Designing a minibinder against plastocyanin

The target is plastocyanin from Sulfitobacter: MLSKFFLRAATTAAALTCIAGSASAETYRIIMLDYTFFPEISFVQPGDVVIFDNASGQSRDIKADDESWEVRDIGAGTEKSLTIVEGMPNKFISVVPSAGDPAADENGNIQVVGTLNFSVQN

The starting binder is: QDEERKFRFLKGNFIFDVIYIIYDNEDDYKDNPKPYNIPDPEVLKLAKSIIEKIIDRLSKSPSEQKGEGRIPIKLKGKEFYLPLTVDYKPADQ

Backbone model:
């Protein structure tokens, strides 16, 4: 059961009632920009689907900070999804070539970091 | 912050409430905003194009979503920061 938000909207409550008997899965969009993710922190639960929407100008990869999962070859202007499961780490990254950027590491890359927050909302 | 930096948009089946600020550097972002920090017009134009891109992409979402982030803007070898909050919900009808 998601938050009280679903109980406060009659039409939304009817739709959520159709999902009764299991945790409601939500779909969230994370926009991949050149040097950041938007939102920076996504509040998700196991079973949710995250859509990584590549709004940058180049193909991108995303991986968990501990490398336990990855989503590769997200072409410019395209999207790919990830189903959230228990045990996923809080941080994910995309390594982006950015030679000449003061934040770039010794290889000329920056790490674009995003966060999955598994806190429960009431 | 300033009421001038708060907008409501209708796009697709969503209503978007957007709040943003632009800072010349990260340290200004961490402290009290400088009340007279008026961005270079080119920075403002770029910031608005980024916000527009975000709104366009979020309008494809199947459910209500609230998003926050600070977006780096790079122009002429300088870096600016765009703290951005977007809150959106399905429009009636």
């Amino acid at each position: 059961m998601l938050s009280k938000f679903f109980l406060r909207a009659a039409t939304t409550a009817a739709a959520l009632t159709c999902i009764a008997g299991s945790a409601s899965a939500e779909t969230y969009r994370i926009i991949m920009l050149d040097y950041t993710f938007f939102p920076e922190i996504s509040f998700v639960q196991p079973g949710d689907v995250v859509i990584f929407d590549n709004a940058s100008g180049q193909s991108r990869d995303i991986k968990a900070d501990d490398e336990s999962w990855e989503v590769r070859d997200i072409g410019a202007g395209t999207e790919k999804s990830l189903t959230i499961v228990e045990g996923m780490p809080n941080k994910f990254i995309s390594v982006v070539p950015s030679a000449g950027d003061p934040a770039a590491d010794e290889n000329g890359n920056i790490q674009v970091v995003g966060t999955l927050n598994f806190s429960v909302q009431n | 912050q300033d009421e001038e930096r708060k907008f409501r948009f209708l796009k697709g089946n969503f209503i978007f409430d957007v709040i943003y600020i632009i800072y010349d550097n990260e340290d200004d972002y961490k402290d009290n905003p400088k009340p007279y920090n008026i961005p270079d017009p080119e920075v403002l134009k770029l910031a608005k194009s980024i916000i527009e891109k975000i709104i366009d992409r979020l309008s494809k979402s199947p459910s209500e979503q609230k998003g926050e982030g600070r977006i780096p803007i790079k122009l002429k070898g300088k870096e600016f920061y765009l703290p951005l909050t977007v809150d959106y919900k399905p429009a009636d009808q």

Nothing here is measured in an assay; all structures and effects on binding are a model's predictions.

Design 1. What do K66I and L75F do to the starting binder? Its loop residue K66 only grazes target P39, and L75 in strand 3 has no lasting contact. Result: Predicted affinity decreases sharply, and the start remains the incumbent. The model cannot place the variant confidently, which the sparse original contacts do not explain.

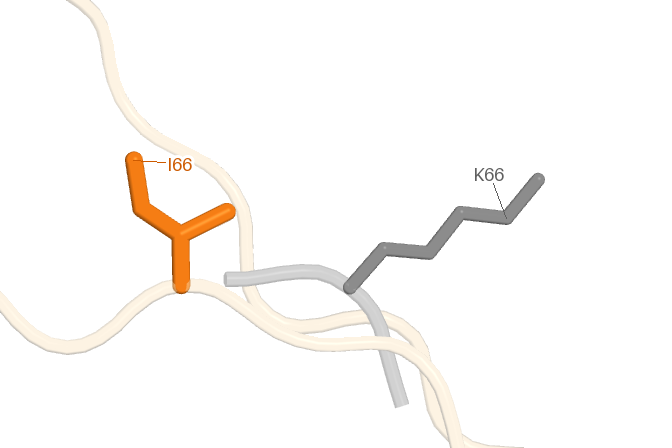
K66I, with the old side chain gray and the new one orange; target residues, blue in close-ups, are too distant to appear here. In every panel, a dashed line is a polar contact in that particular model; only those that persist from model to model count as bonds in the text.

Design 2. How do R70Q, P72A, K74R and V86A fare together? In strand 3, R70 makes a backbone hydrogen bond to target E40, P72 rests on target Y35 and T36, and K74 touches Y35 and forms a salt bridge with target D101. V86, in strand 4, meets target F38. Result: Predicted affinity decreases greatly, with no reliable pose. The alanines may leave too little surface against the target's aromatic rings.

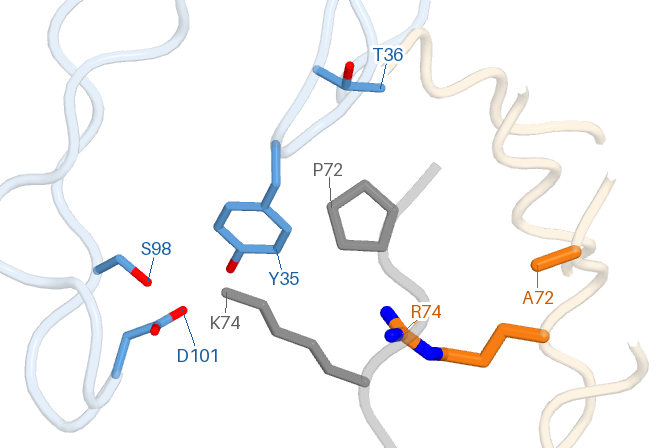
K74R and P72A beside target Y35, T36, S98 and D101.

Design 3. What if the binder's loop takes S61T and S63N? S61 brushes target R29, and S63 hydrogen-bonds to the backbone of target T27. Result: Predicted affinity decreases. N63 keeps that bond and adds packing and a hydrogen bond with target E26, while T61 skims target T27 and R29. These contacts do not account for the decline.

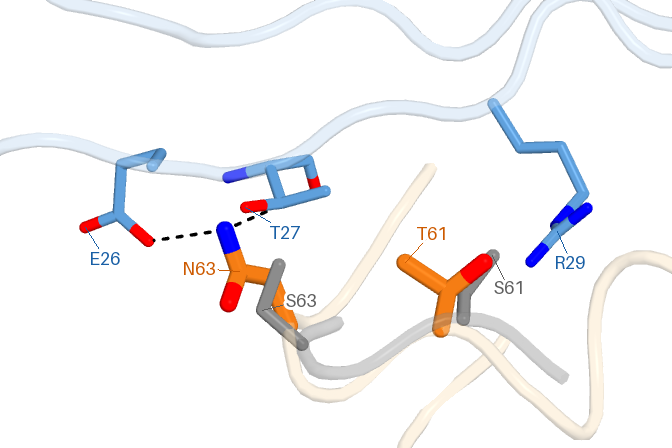
S63N and S61T near target E26, T27 and R29.

Design 4. What follows from G67N and K74P in strand 3? G67 lightly touches target F38 and P39, while K74 engages target Y35 and D101. Result: There is a large decrease in predicted affinity, and the binder's placement becomes uncertain. Proline lacks a backbone NH and may distort the strand, though its effect is not isolated.

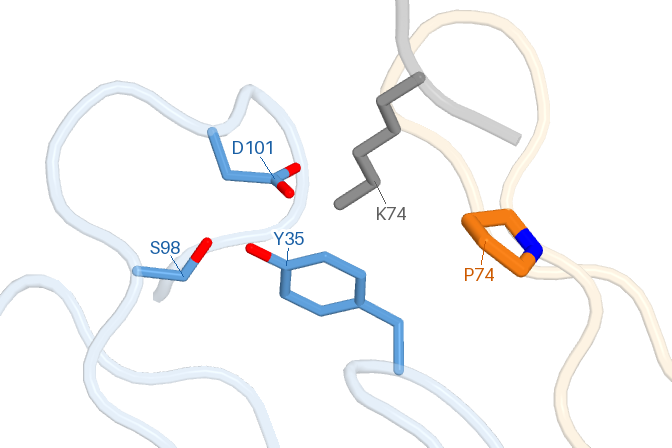
K74P with target Y35, S98 and D101.

Design 5. How does the binder respond to I50H and K74G? I50 in helix 2 grazes target L33, and K74 lies against target Y35 while pairing with D101. Result: Predicted affinity decreases. Neither new residue holds a contact, so leaving target Y35 without a side chain from position 74 is a plausible cost.

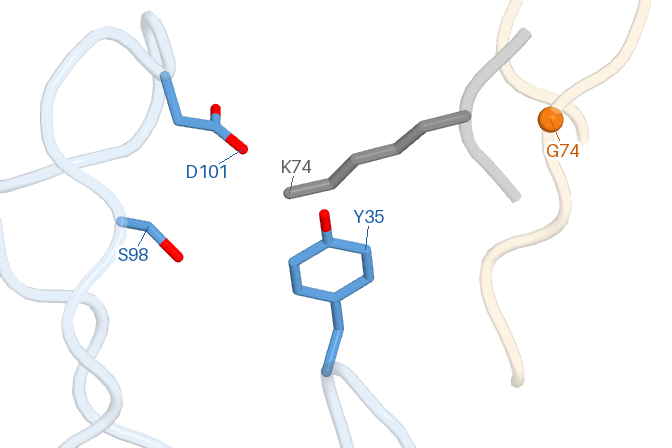
K74G near target Y35, S98 and D101.

Design 6. What comes of R57L and L84M? R57 in helix 2 lies against target I31, D53 and A55, with a salt bridge to D53 and a backbone hydrogen bond to target R29. L84 in strand 4 meets target F38. Result: Predicted affinity decreases. L57 retains only I31, and M84 still meets F38. Losing arginine's polar links probably matters, even though binder K60 now pairs with D53 and binder I71 reaches F38.

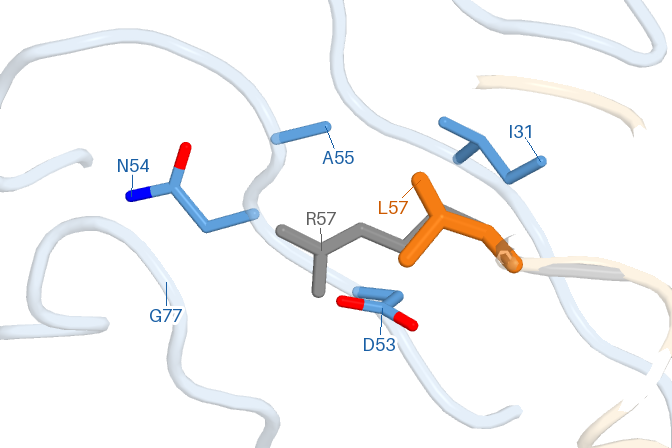
R57L among target I31, D53, N54 and A55.

Design 7. What about K60W, S61V, R70Y and K74V? K60 in helix 2 presses against the similarly charged target R29, which S61 brushes. R70 bonds through backbone to target E40, and K74 contacts target Y35 and D101. Result: Predicted affinity decreases steeply. W60 scarcely reaches R29, V61 packs against it, Y70 keeps the backbone bond, and V74 retains only Y35. Binder I71 gains target F38. Reduced contact at positions 60 and 74 may outweigh the gains.

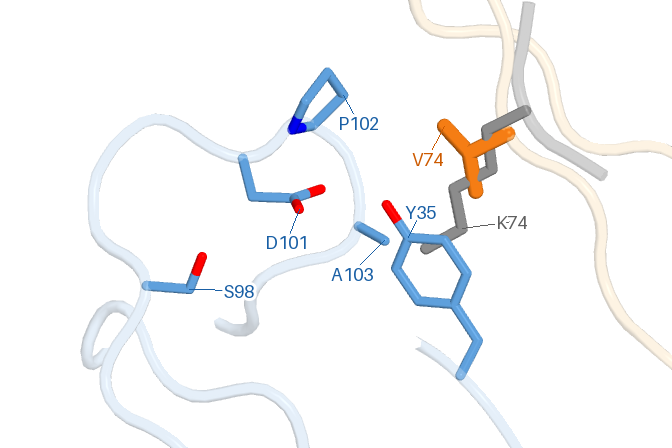
K74V facing target Y35, D101, P102 and A103.

Design 8. What happens with E64Y, Q65G, G69A and K74Y? In the loop, E64 has no stable partner, while Q65 touches target Y28 and bonds to the backbone of target R29. In strand 3, G69 skims target F38 and E40, and K74 contacts target Y35 and D101. Result: Predicted affinity increases, and all four mutations pass into the new incumbent. Y74 lies against target Y35, P102 and A103, and A69 settles on F38 and E40. Y64 and G65 hold no contacts. Binder K60 no longer has its charge close to R29, while binder I71 loses target L33 and binder P72 loses target T36. The added ring and methyl group may repay the lost salt bridge and hydrogen bond through closer packing, but no mutation can be credited alone.

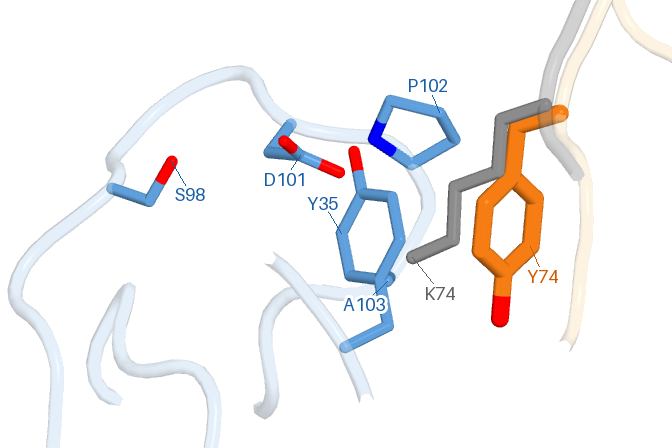
K74Y facing target Y35, D101, P102 and A103.

Design 9. How do S63N and G67N fare on this incumbent? S63 bonds to the backbone of target T27, and G67 only brushes target F38 and P39. Result: Predicted affinity increases, making this design the incumbent. N63 packs against target Y28 and R29 and bonds to the R29 backbone, while N67 rests on F38 and P39. Binder L58 gains F38 and binder Y64 gains target E26, although binder K60 again brings its charge near R29. Broader packing is the likely benefit. These mutations also appear in designs 3 and 4, so their value seems to depend on the residues accompanying them.

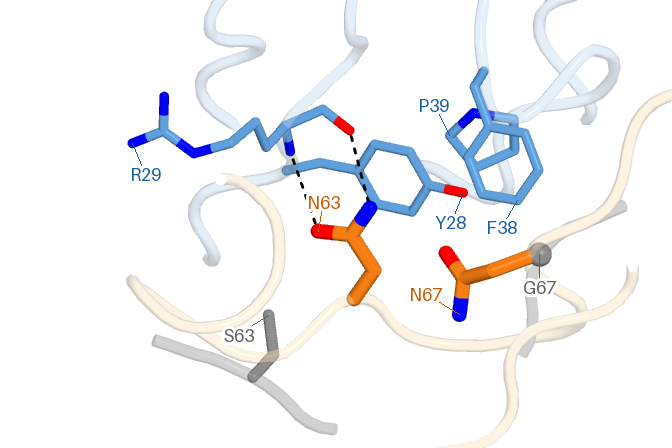
S63N and G67N with target Y28, R29, F38 and P39.

Design 10. What is the effect of K66I with E68Q? K66 grazes target Y28, P39, I41 and F43, and E68 in strand 3 shares a backbone-to-backbone hydrogen bond with target E40. Result: Predicted affinity decreases. Q68 preserves the bond, but I66 has no steady partner, binder L58 loses target F38, and binder Y64 loses target E26. K66I also features in design 1, suggesting that isoleucine may suit this loop poorly.

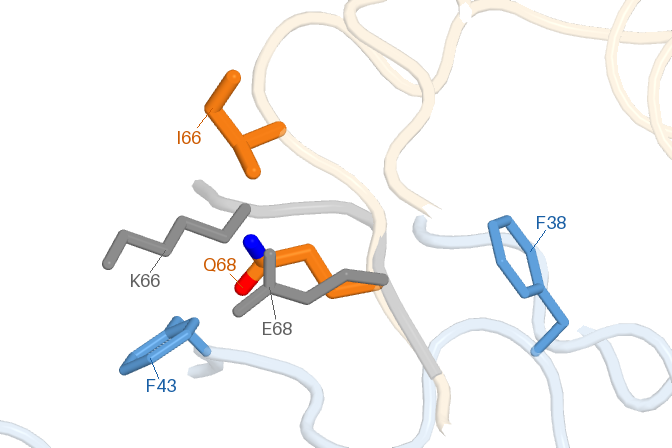
E68Q and K66I near target F38 and F43.

Design 11. Where do I54V, S61L, Y64V and L84Y lead? I54 in helix 2 sits against target I31, L33 and F38, and L84 also meets F38. S61 skims target T27 and R29, and Y64 leans on target E26. Result: Predicted affinity decreases markedly, and no dependable pose emerges. Shortening one side chain and enlarging another around F38 may spoil the hydrophobic fit.

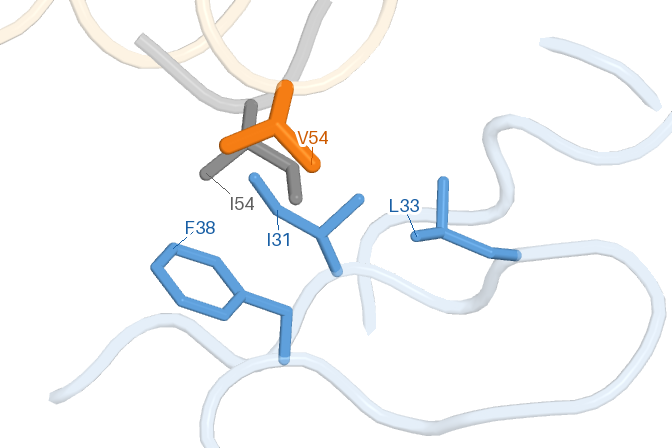
I54V beside target I31, L33 and F38.

Design 12. What do S61T, N63R, R70A and I73L bring? S61 brushes target T27 and R29, while N63 touches target Y28 and R29 and bonds to the latter's backbone. R70 bonds to target E40, and I73 in strand 3 has no regular contact. Result: Predicted affinity decreases. T61 packs against R29, but R63 retains only Y28, A70 merely grazes target T36 and E40, and L73 remains unengaged. Binder Y64 and N67 lose target E26 and P39, respectively. The missing hydrogen bonds are a likely cost.

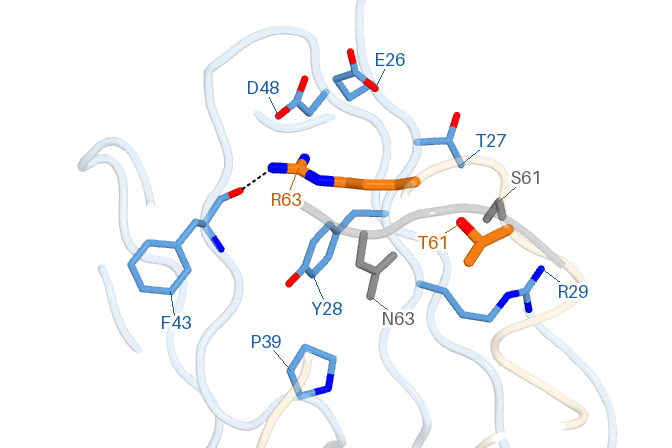
N63R and S61T near target E26, T27, Y28 and R29.

Design 13. What if the loop carries N63L and Y64M? N63 contacts target Y28 and R29, including the R29 backbone, and Y64 rests on target E26. Result: A large decrease in predicted affinity follows. L63 touches target T27 and Y28, M64 has no lasting partner, and binder L58 leaves target F38. Binder I71 and Y74 gain target L33 and I110, respectively, and binder K60's charge no longer crowds R29. Leucine's side chain cannot hydrogen-bond, which may deprive the loop of an anchor.

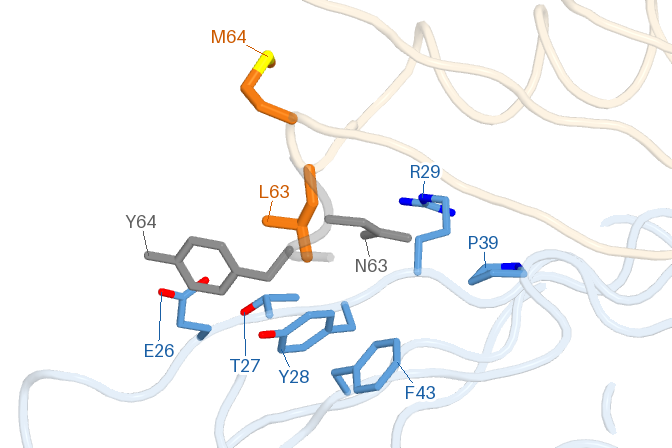
N63L and Y64M near target E26, T27, Y28 and R29.

Design 14. How do K60V, Y64N, R70F and P72V compare with the incumbent? The original residues contact target R29, E26, E40 and Y35, respectively. Result: Predicted affinity decreases sharply, and the model finds no convincing pose. Removing the tyrosine and proline rings could disturb packing or backbone shape, but the cause is unresolved.

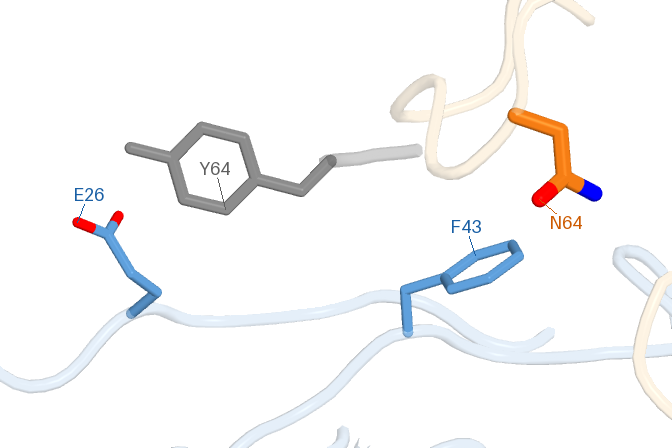
Y64N with target E26 and F43.

Design 15. What results from L58K, N67W, P72Y and Y74V? L58 in helix 2 covers target I31 and F38, N67 meets target F38 and P39, P72 touches target Y35, and Y74 spans target Y35, P102 and A103. Result: Predicted affinity decreases greatly, leaving the pose uncertain. A charge facing the hydrophobic patch, crowding by larger rings and a shorter reach at position 74 could each contribute.

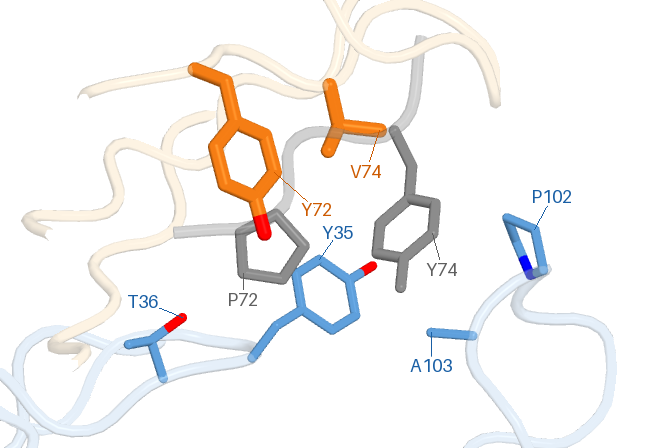
Y74V and P72Y beside target Y35, T36, P102 and A103.

Design 16. What changes with Y64L, Y74P, K78R and F80Y? Y64 meets target E26, and Y74 covers target Y35, P102 and A103. K78 and F80 in strand 4 have no steady contacts. Result: Predicted affinity decreases. L64 only brushes target Q121, P74 retains just Y35, and R78 and Y80 remain unengaged. Lost tyrosine packing probably outweighs the contact that binder I71 regains with target L33.

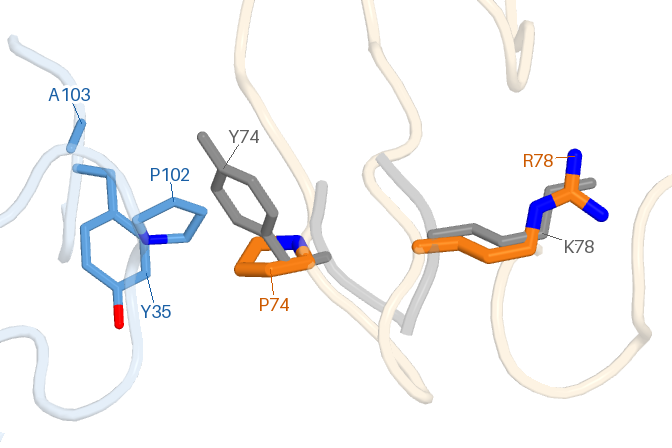
Y74P and K78R, shown with target Y35, P102 and A103.

The best overall is design 9, whose predicted affinity is far above the start's and whose interface is confidently modelled. It carries S63N, E64Y, Q65G, G67N, G69A and K74Y: QDEERKFRFLKGNFIFDVIYIIYDNEDDYKDNPKPYNIPDPEVLKLAKSIIEKIIDRLSKSPNYGKNEARIPIYLKGKEFYLPLTVDYKPADQ

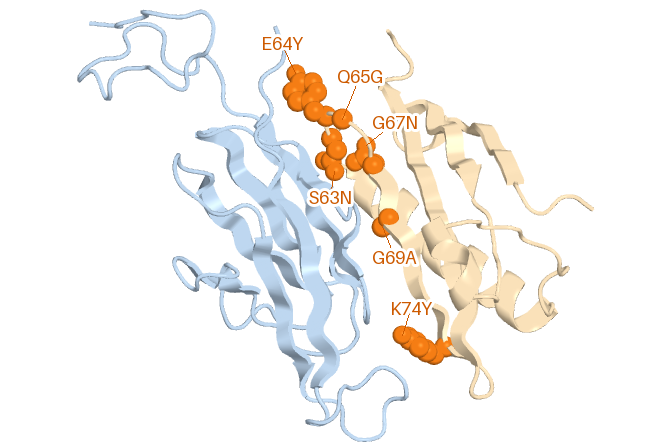
The final complex, with the target pale blue, the binder pale orange and the side chains that differ from the start as orange spheres.

The predictions favor hydrophobic side chains at binder positions 54, 58, 84 and 86 over the target's I31, L33 and F38 patch, bordered by binder N67 and the small A69. They favor polar anchors too: binder R57 paired with target D53, binder K53 and N63 bonded to the backbones of target A55 and R29, and backbone bonds from binder 68 and 70 to target E40. Binder Y74 appears to suit target Y35, P102 and A103, supported by binder P72 on Y35, while binder Y64 meets target E26.

Since mutations always come in groups, the cautions are inferences. The predictions argue against adding charge to the hydrophobic patch, replacing the polar side chains at binder 57 or 63 with leucine, and placing isoleucine at 66 or glycine, valine or proline at 74.